Biochemist: The target is Immunity protein 51 from Cytophagales: MENIFPFKVYAIPEHLRVENALFGITANVESDPALEGYFYLFEKYGFGGGGLSWEEHITTILEEEAPVLLDQIQGFSTPATLLFYADSEDAVRRFMQLIVPIFADLGKLNKYFSQTDPSDFFE

The starting design is this nanobody: DVQLVESGGGLVQPGGSLRLSCVASGFTVRRFPVGWVRQAPGKGLEWVSDILPLDMKEYADSVKGRFAISRDNAKNTLYLQMNRLKPEDTAVYYCARHQALRFRRRGQGGLIAGQGTQVTVSS

In silico complex, binder last:
Amino acid sequence: MENIFPFKVYAIPEHLRVENALFGITANVESDPALEGYFYLFEKYGFGGGGLSWEEHITTILEEEAPVLLDQIQGFSTPATLLFYADSEDAVRRFMQLIVPIFADLGKLNKYFSQTDPSDFFE
Amino acid sequence: DVQLVESGGGLVQPGGSLRLSCVASGFTVRRFPVGWVRQAPGKGLEWVSDILPLDMKEYADSVKGRFAISRDNAKNTLYLQMNRLKPEDTAVYYCARHQALRFRRRGQGGLIAGQGTQVTVSS
Repeated sequence: MENIFPFKVYAIPEHLRVENALFGITANVESDPALEGYFYLFEKYGFGGGGLSWEEHITTILEEEAPVLLDQIQGFSTPATLLFYADSEDAVRRFMQLIVPIFADLGKLNKYFSQTDPSDFFE
Repeated sequence: DVQLVESGGGLVQPGGSLRLSCVASGFTVRRFPVGWVRQAPGKGLEWVSDILPLDMKEYADSVKGRFAISRDNAKNTLYLQMNRLKPEDTAVYYCARHQALRFRRRGQGGLIAGQGTQVTVSS
């Protein structure tokens, strides 16, 4: 599986796997300089912009667009790092198809945020 | 059943050191992001540190260079070494694992935590 900006993908080493999780999908939202612009955009709408903030928005998109995918993907993000475990290559591919078009382009992410109610979001 | 039990808190003078321990049961600390949060008197929860699978370590700016997170995978135990303690480090410290957003309660964030251990830094 290839990295697709802003996400990185890795195969979970066998000794670190839980349940059916085979892949990690991650973004180092605090430490990656390429993601610095994202903090300003999240802050504009009153969002935290950390890993938990990214996870909340991504999960909300998946609940609306592909709720069955949430049975194959679990979030374990920290304040500094977005992290999802996915159970298959298909789950990673479907995640990328749905999320990358919104998150890889700050203009499109801004449009998505402008259509949200900030009071529905906790992080 | 997931349980986290913190210990090692106490009263210490400014400039002193403490080492906190957290014994986990019901999951393997090596396989999940786990870490520490703290709550000072009259304040909300403040993130302190996480250690992720593959040993990536993350720290809040307020503790970088003074605190060190680690784990002993054979004992399923997480540690926080706290050096050069300051009065502003006074808080109840909780060991925590992040949980998937869809299982989170509004107002609590996505943490599974223990009962905490009190750290008091006072002259």

How does it sit?

Structural biologist: These structures and outcomes are all computed predictions, with no binding measurements behind them. Numbering runs sequentially along each chain, without an antibody scheme. The binder's CDR1 lies against target residues H15 to V18 and F76. CDR2 covers the target's T78 to T81 stretch, and CDR3 reaches its helix bearing E55 and E56.

Biochemist: What does the binder mutant R31D+E58F do?

Structural biologist: It is predicted to impair binding severely. In CDR1, R31 hydrogen-bonds to the backbone of target H15 and R17, while E58 in CDR2 bonds to target T78 and T81. Aspartate cannot donate arginine's hydrogen bonds, and phenylalanine cannot replace glutamate's. The mutant cannot be placed reliably, and either swap could be responsible.

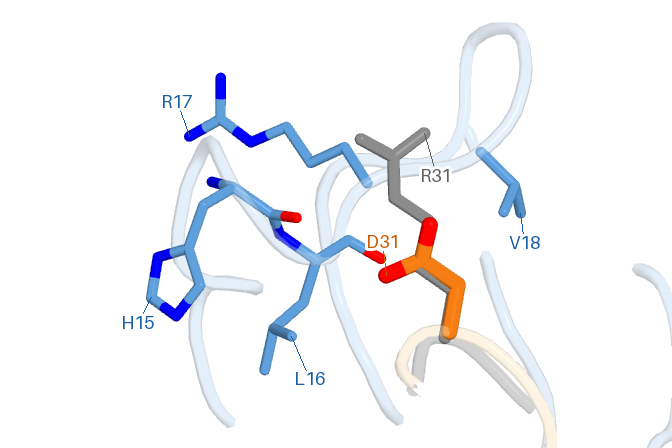
R31D overlaid on the earlier pose near target H15 to V18, with the old side chain gray, the new one orange and target residues blue. Throughout, dashed lines are the polar contacts of just the one model drawn; the text counts only contacts that most of the models share.

Biochemist: And Q99S+G109S?

Structural biologist: Predicted binding is essentially unchanged, so the starting design stays. Position 99 in CDR3 only grazes target G75 with either side chain, and framework position 109 has no consistent partner before or after.

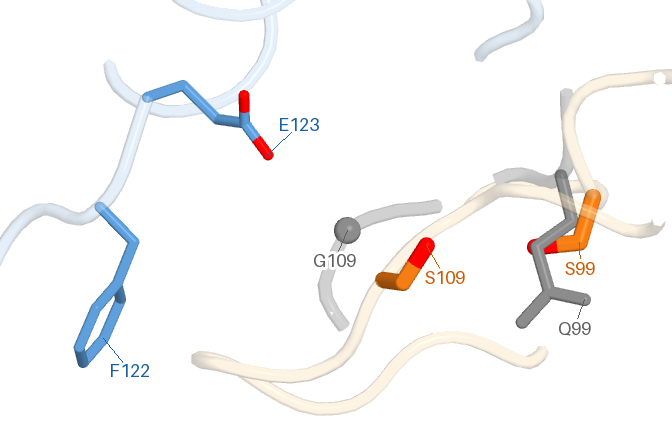
Q99S+G109S, shown with target F122 and E123.

Biochemist: What about A100P in CDR3?

Structural biologist: That is predicted to improve binding. Alanine only brushes target E55, G75 and F76, whereas proline settles against F76. Its nonpolar ring probably suits the aromatic neighbour and may also stiffen the loop. This becomes the best design so far.

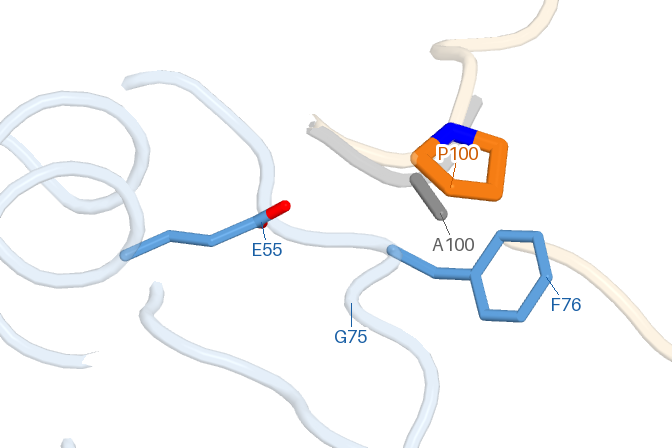
A100P beside target E55, G75 and F76.

Biochemist: Building on that, what about L101D next door?

Structural biologist: The prediction is greatly impaired binding. Leucine rests against target E56 and T59, with its backbone hydrogen-bonded to E55. Aspartate loses these contacts and merely skims target G75, plausibly because the acidic helix repels it. Leucine stays.

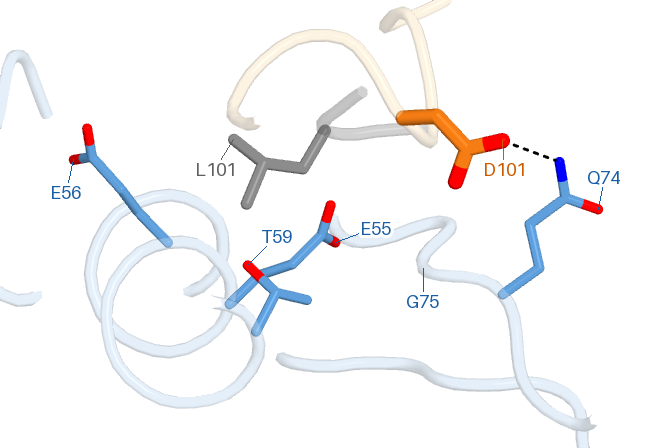
L101D with target E55, E56, T59, Q74 and G75.

Biochemist: How does F32M in CDR1 fare?

Structural biologist: It is predicted to impair binding and is dropped. Phenylalanine spans target V18 and F76, while methionine keeps only F76, and binder R31 loses its bond to the target's R17 backbone. The rigid ring may brace this region better than a flexible chain.

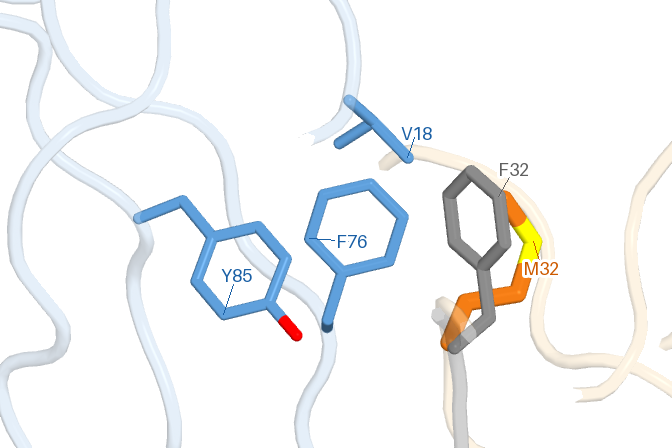
F32M among target V18, F76 and Y85.

Biochemist: What happens with P100E+R104H, both in CDR3?

Structural biologist: Binding is predicted to be badly impaired, and neither swap is kept. Beforehand, P100 contacts target F76 and R104 forms a salt bridge with target E55. The pair makes the loop more negative near an acidic surface, which may be unfavorable, but no dependable pose emerges to show the new contacts.

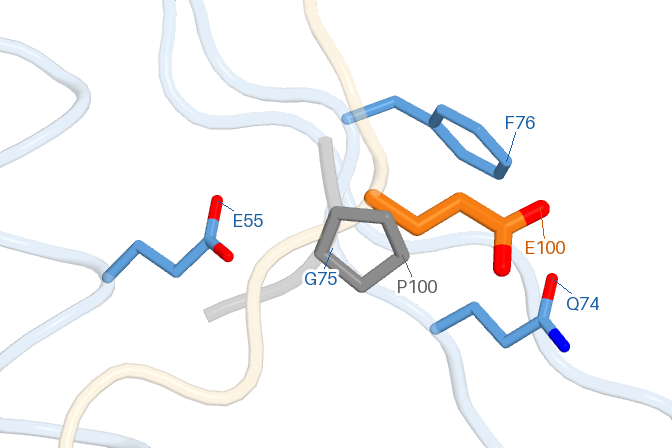
P100E with target E55, Q74, G75 and F76.

Biochemist: And F32Y+P33S in CDR1?

Structural biologist: Together they are predicted to impair binding sharply, so both are discarded. F32 contacts target V18 and F76, and P33 nestles among target F76, T78 and L83. Both swaps bring hydroxyls to a largely nonpolar patch, a possible cost, though the mutant's placement is uncertain and their effects cannot be separated.

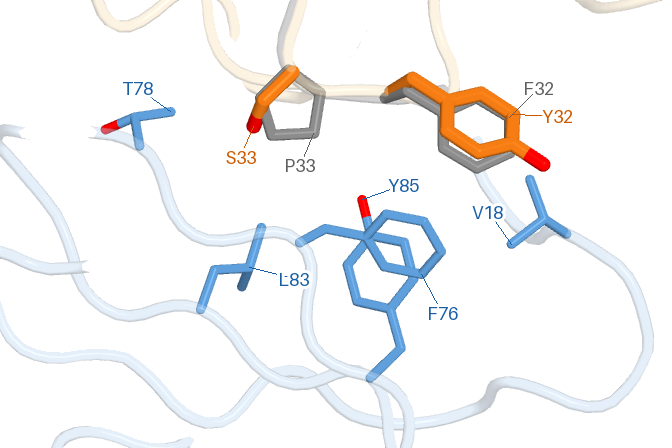
F32Y+P33S overlaid on the earlier pose, with target V18, F76, T78, L83 and Y85.

Biochemist: What does L54V do in CDR2?

Structural biologist: It strongly impairs predicted binding. Leucine touches target Y10, P13 and L16, whereas the mutant has no trustworthy docking position. Valine is also hydrophobic, but it is shorter and branches nearer the backbone, so it may not reach that patch. L54 remains.

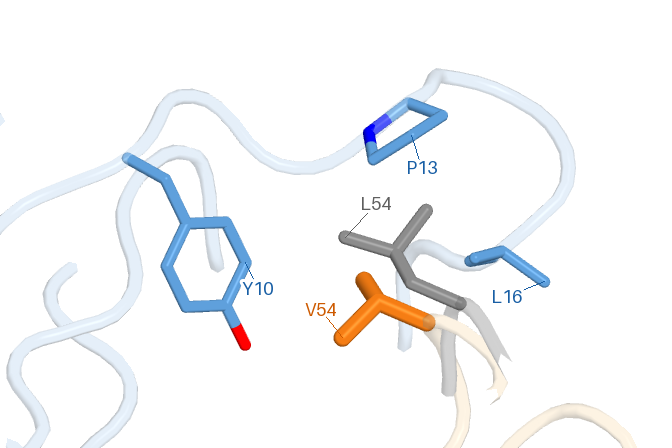
L54V near target Y10, P13 and L16.

Biochemist: How about R30I+R104G?

Structural biologist: This pair is predicted to improve binding. In CDR1, R30 lies against target H15 and L16, while isoleucine keeps just L16, a reasonable hydrophobic match. In CDR3, glycine gives up the salt bridge to target E55 and finds no lasting partner. The contacts don't readily explain the gain, and neither swap can be credited alone. Both join A100P in the best design so far.

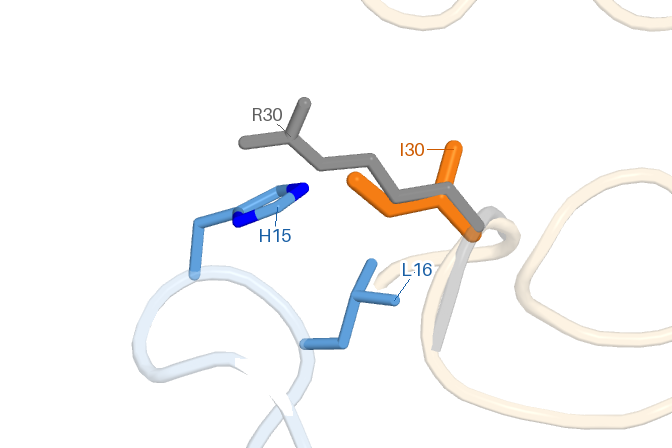
R30I beside target H15 and L16.

Biochemist: What about R31W?

Structural biologist: Predicted binding is heavily impaired, so arginine stays. R31 fits against target L16 and V18, bonds to the H15 and R17 backbone, and uses its own backbone to bond to target Y85. The mutant has no reliable pose; bulky tryptophan probably cannot reproduce arginine's slender reach and hydrogen bonding.

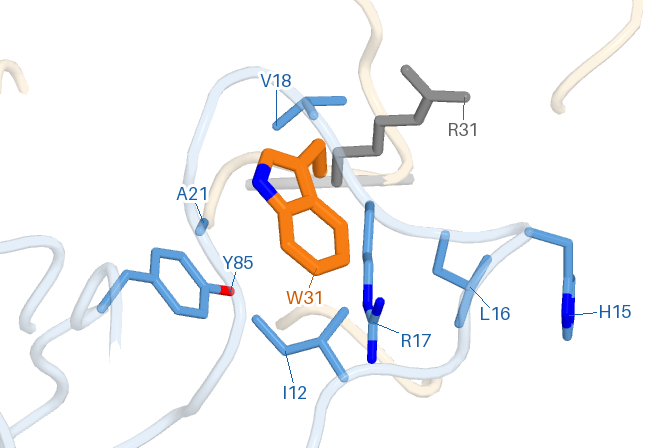
R31W with target H15, L16, R17, V18 and Y85.

Biochemist: And H98N in CDR3?

Structural biologist: It is predicted to impair binding greatly and is set aside. Asparagine preserves histidine's hydrogen bond to the target's S77 backbone but loses the packing against T78. Binder L101 also loses target E55 and E56. New contacts from L101 to target T59 and binder W47 to target A80 apparently don't compensate. The histidine ring may help position the loop.

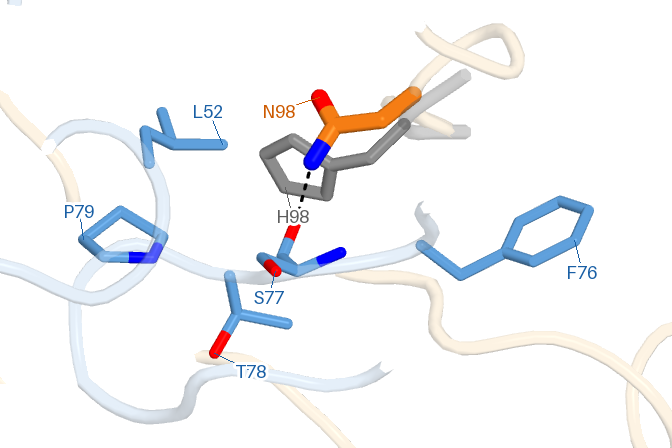
H98N with target L52 and F76 to P79.

Biochemist: What comes of L52S+F103T?

Structural biologist: Severely impaired binding is predicted, and neither swap carries forward. Binder L52 in CDR2 covers target T78 and T81, contacts that serine loses. Binder L54, M56 and E58 each lose a contact too, although W47, D50 and E58 gain others. Position 103 in CDR3 has no stable partner either way. That suggests a disturbed CDR2, but F103T cannot be excluded.

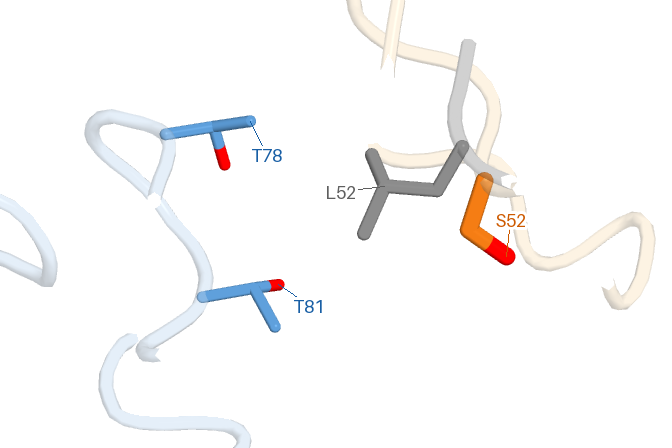
Binder L52S near target T78 and T81.

Biochemist: And D50S+H98G?

Structural biologist: This mutant is predicted to impair binding drastically and is dropped. Serine in CDR2 retains aspartate's contact with target T78. Glycine loses histidine's contacts with target S77 and T78, only grazing F76. Binder P33 also leaves T78, and L101 loses its backbone bond to target E55. Losing the ring would fit the H98N result, though D50S may contribute.

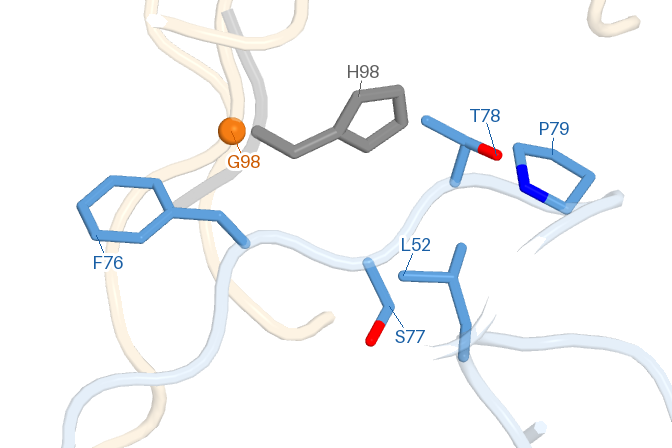
H98G with target L52 and F76 to P79.

Biochemist: What does V29I in CDR1 do?

Structural biologist: It improves predicted binding and joins the best design so far. Neither side chain consistently touches the target. A close approach between like charges, binder D61 and target E30, disappears elsewhere, but the local contacts offer no explanation. The larger side chain might adjust the loop's internal packing.

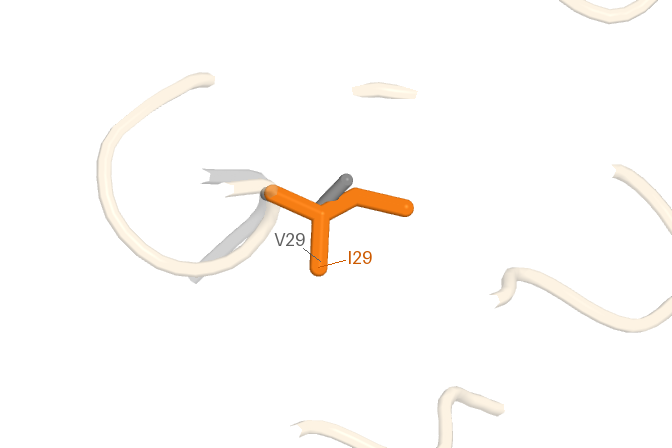
V29I, with no target residue close enough to draw.

Biochemist: What about L101R?

Structural biologist: It is predicted to impair binding, so leucine is retained. Leucine here contacts target L52, E55, E56 and E123. Arginine instead makes a salt bridge with target E55 and a backbone hydrogen bond with G75. Other contacts appear, including a salt bridge from binder R102 to target E19, but binder R31, P33 and H98 lose their links to target Y85, L83 and S77, respectively. Positive charge seems better tolerated here than negative, yet leucine's shape apparently fits better than either.

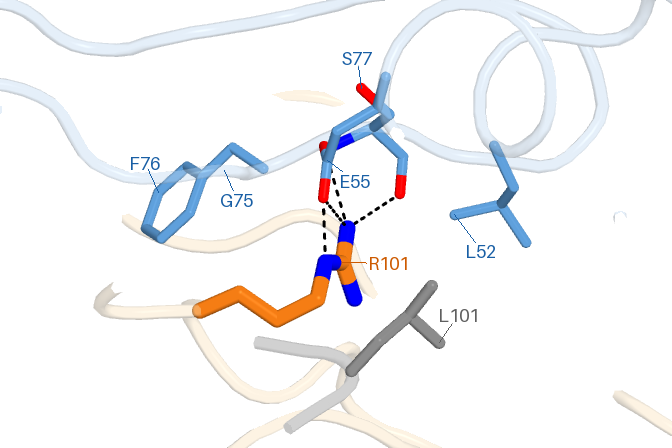
L101R with the old binder overlaid on the new pose, showing target L52, E55, G75, F76 and S77.

Biochemist: Which design is best overall?

Structural biologist: V29I+R30I+A100P+R104G, which has a confidently modelled interface and is predicted to improve binding greatly over the start: DVQLVESGGGLVQPGGSLRLSCVASGFTIIRFPVGWVRQAPGKGLEWVSDILPLDMKEYADSVKGRFAISRDNAKNTLYLQMNRLKPEDTAVYYCARHQPLRFGRRGQGGLIAGQGTQVTVSS

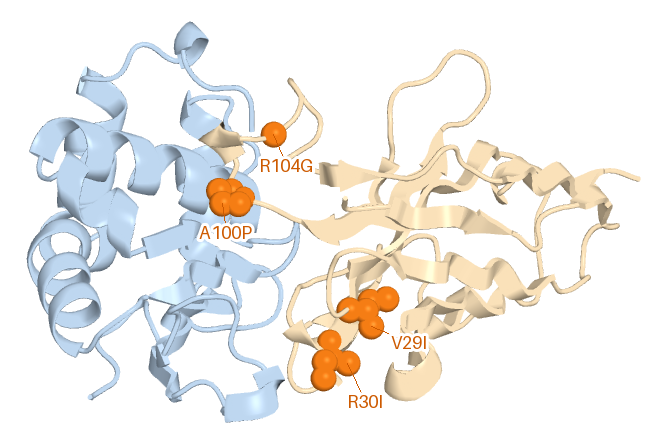
The final complex, with the target pale blue, the binder pale orange and side chains that differ from the start as orange spheres.

Biochemist: So what does this target want from a binder?

Structural biologist: The predictions favor arginine at binder position 31, bonding to the target backbone around H15. They favor rings at binder F32, P33 and P100 around target F76, and histidine at 98 against target S77 and T78. Leucine suits position 54, reaching target Y10 and L16, and position 101, along the acidic helix. Binder L52 and E58 supply packing and hydrogen bonds to target T78 and T81, although their evidence, like that for P33 and for I30 with G104, comes from paired swaps. Isoleucine is preferred at 29, perhaps indirectly.

The predictions disfavor shortening the contacting leucines, removing the interface rings, or putting acidic side chains near target E55 and E56. Even a new salt bridge can be a poor trade when it displaces well-fitted packing.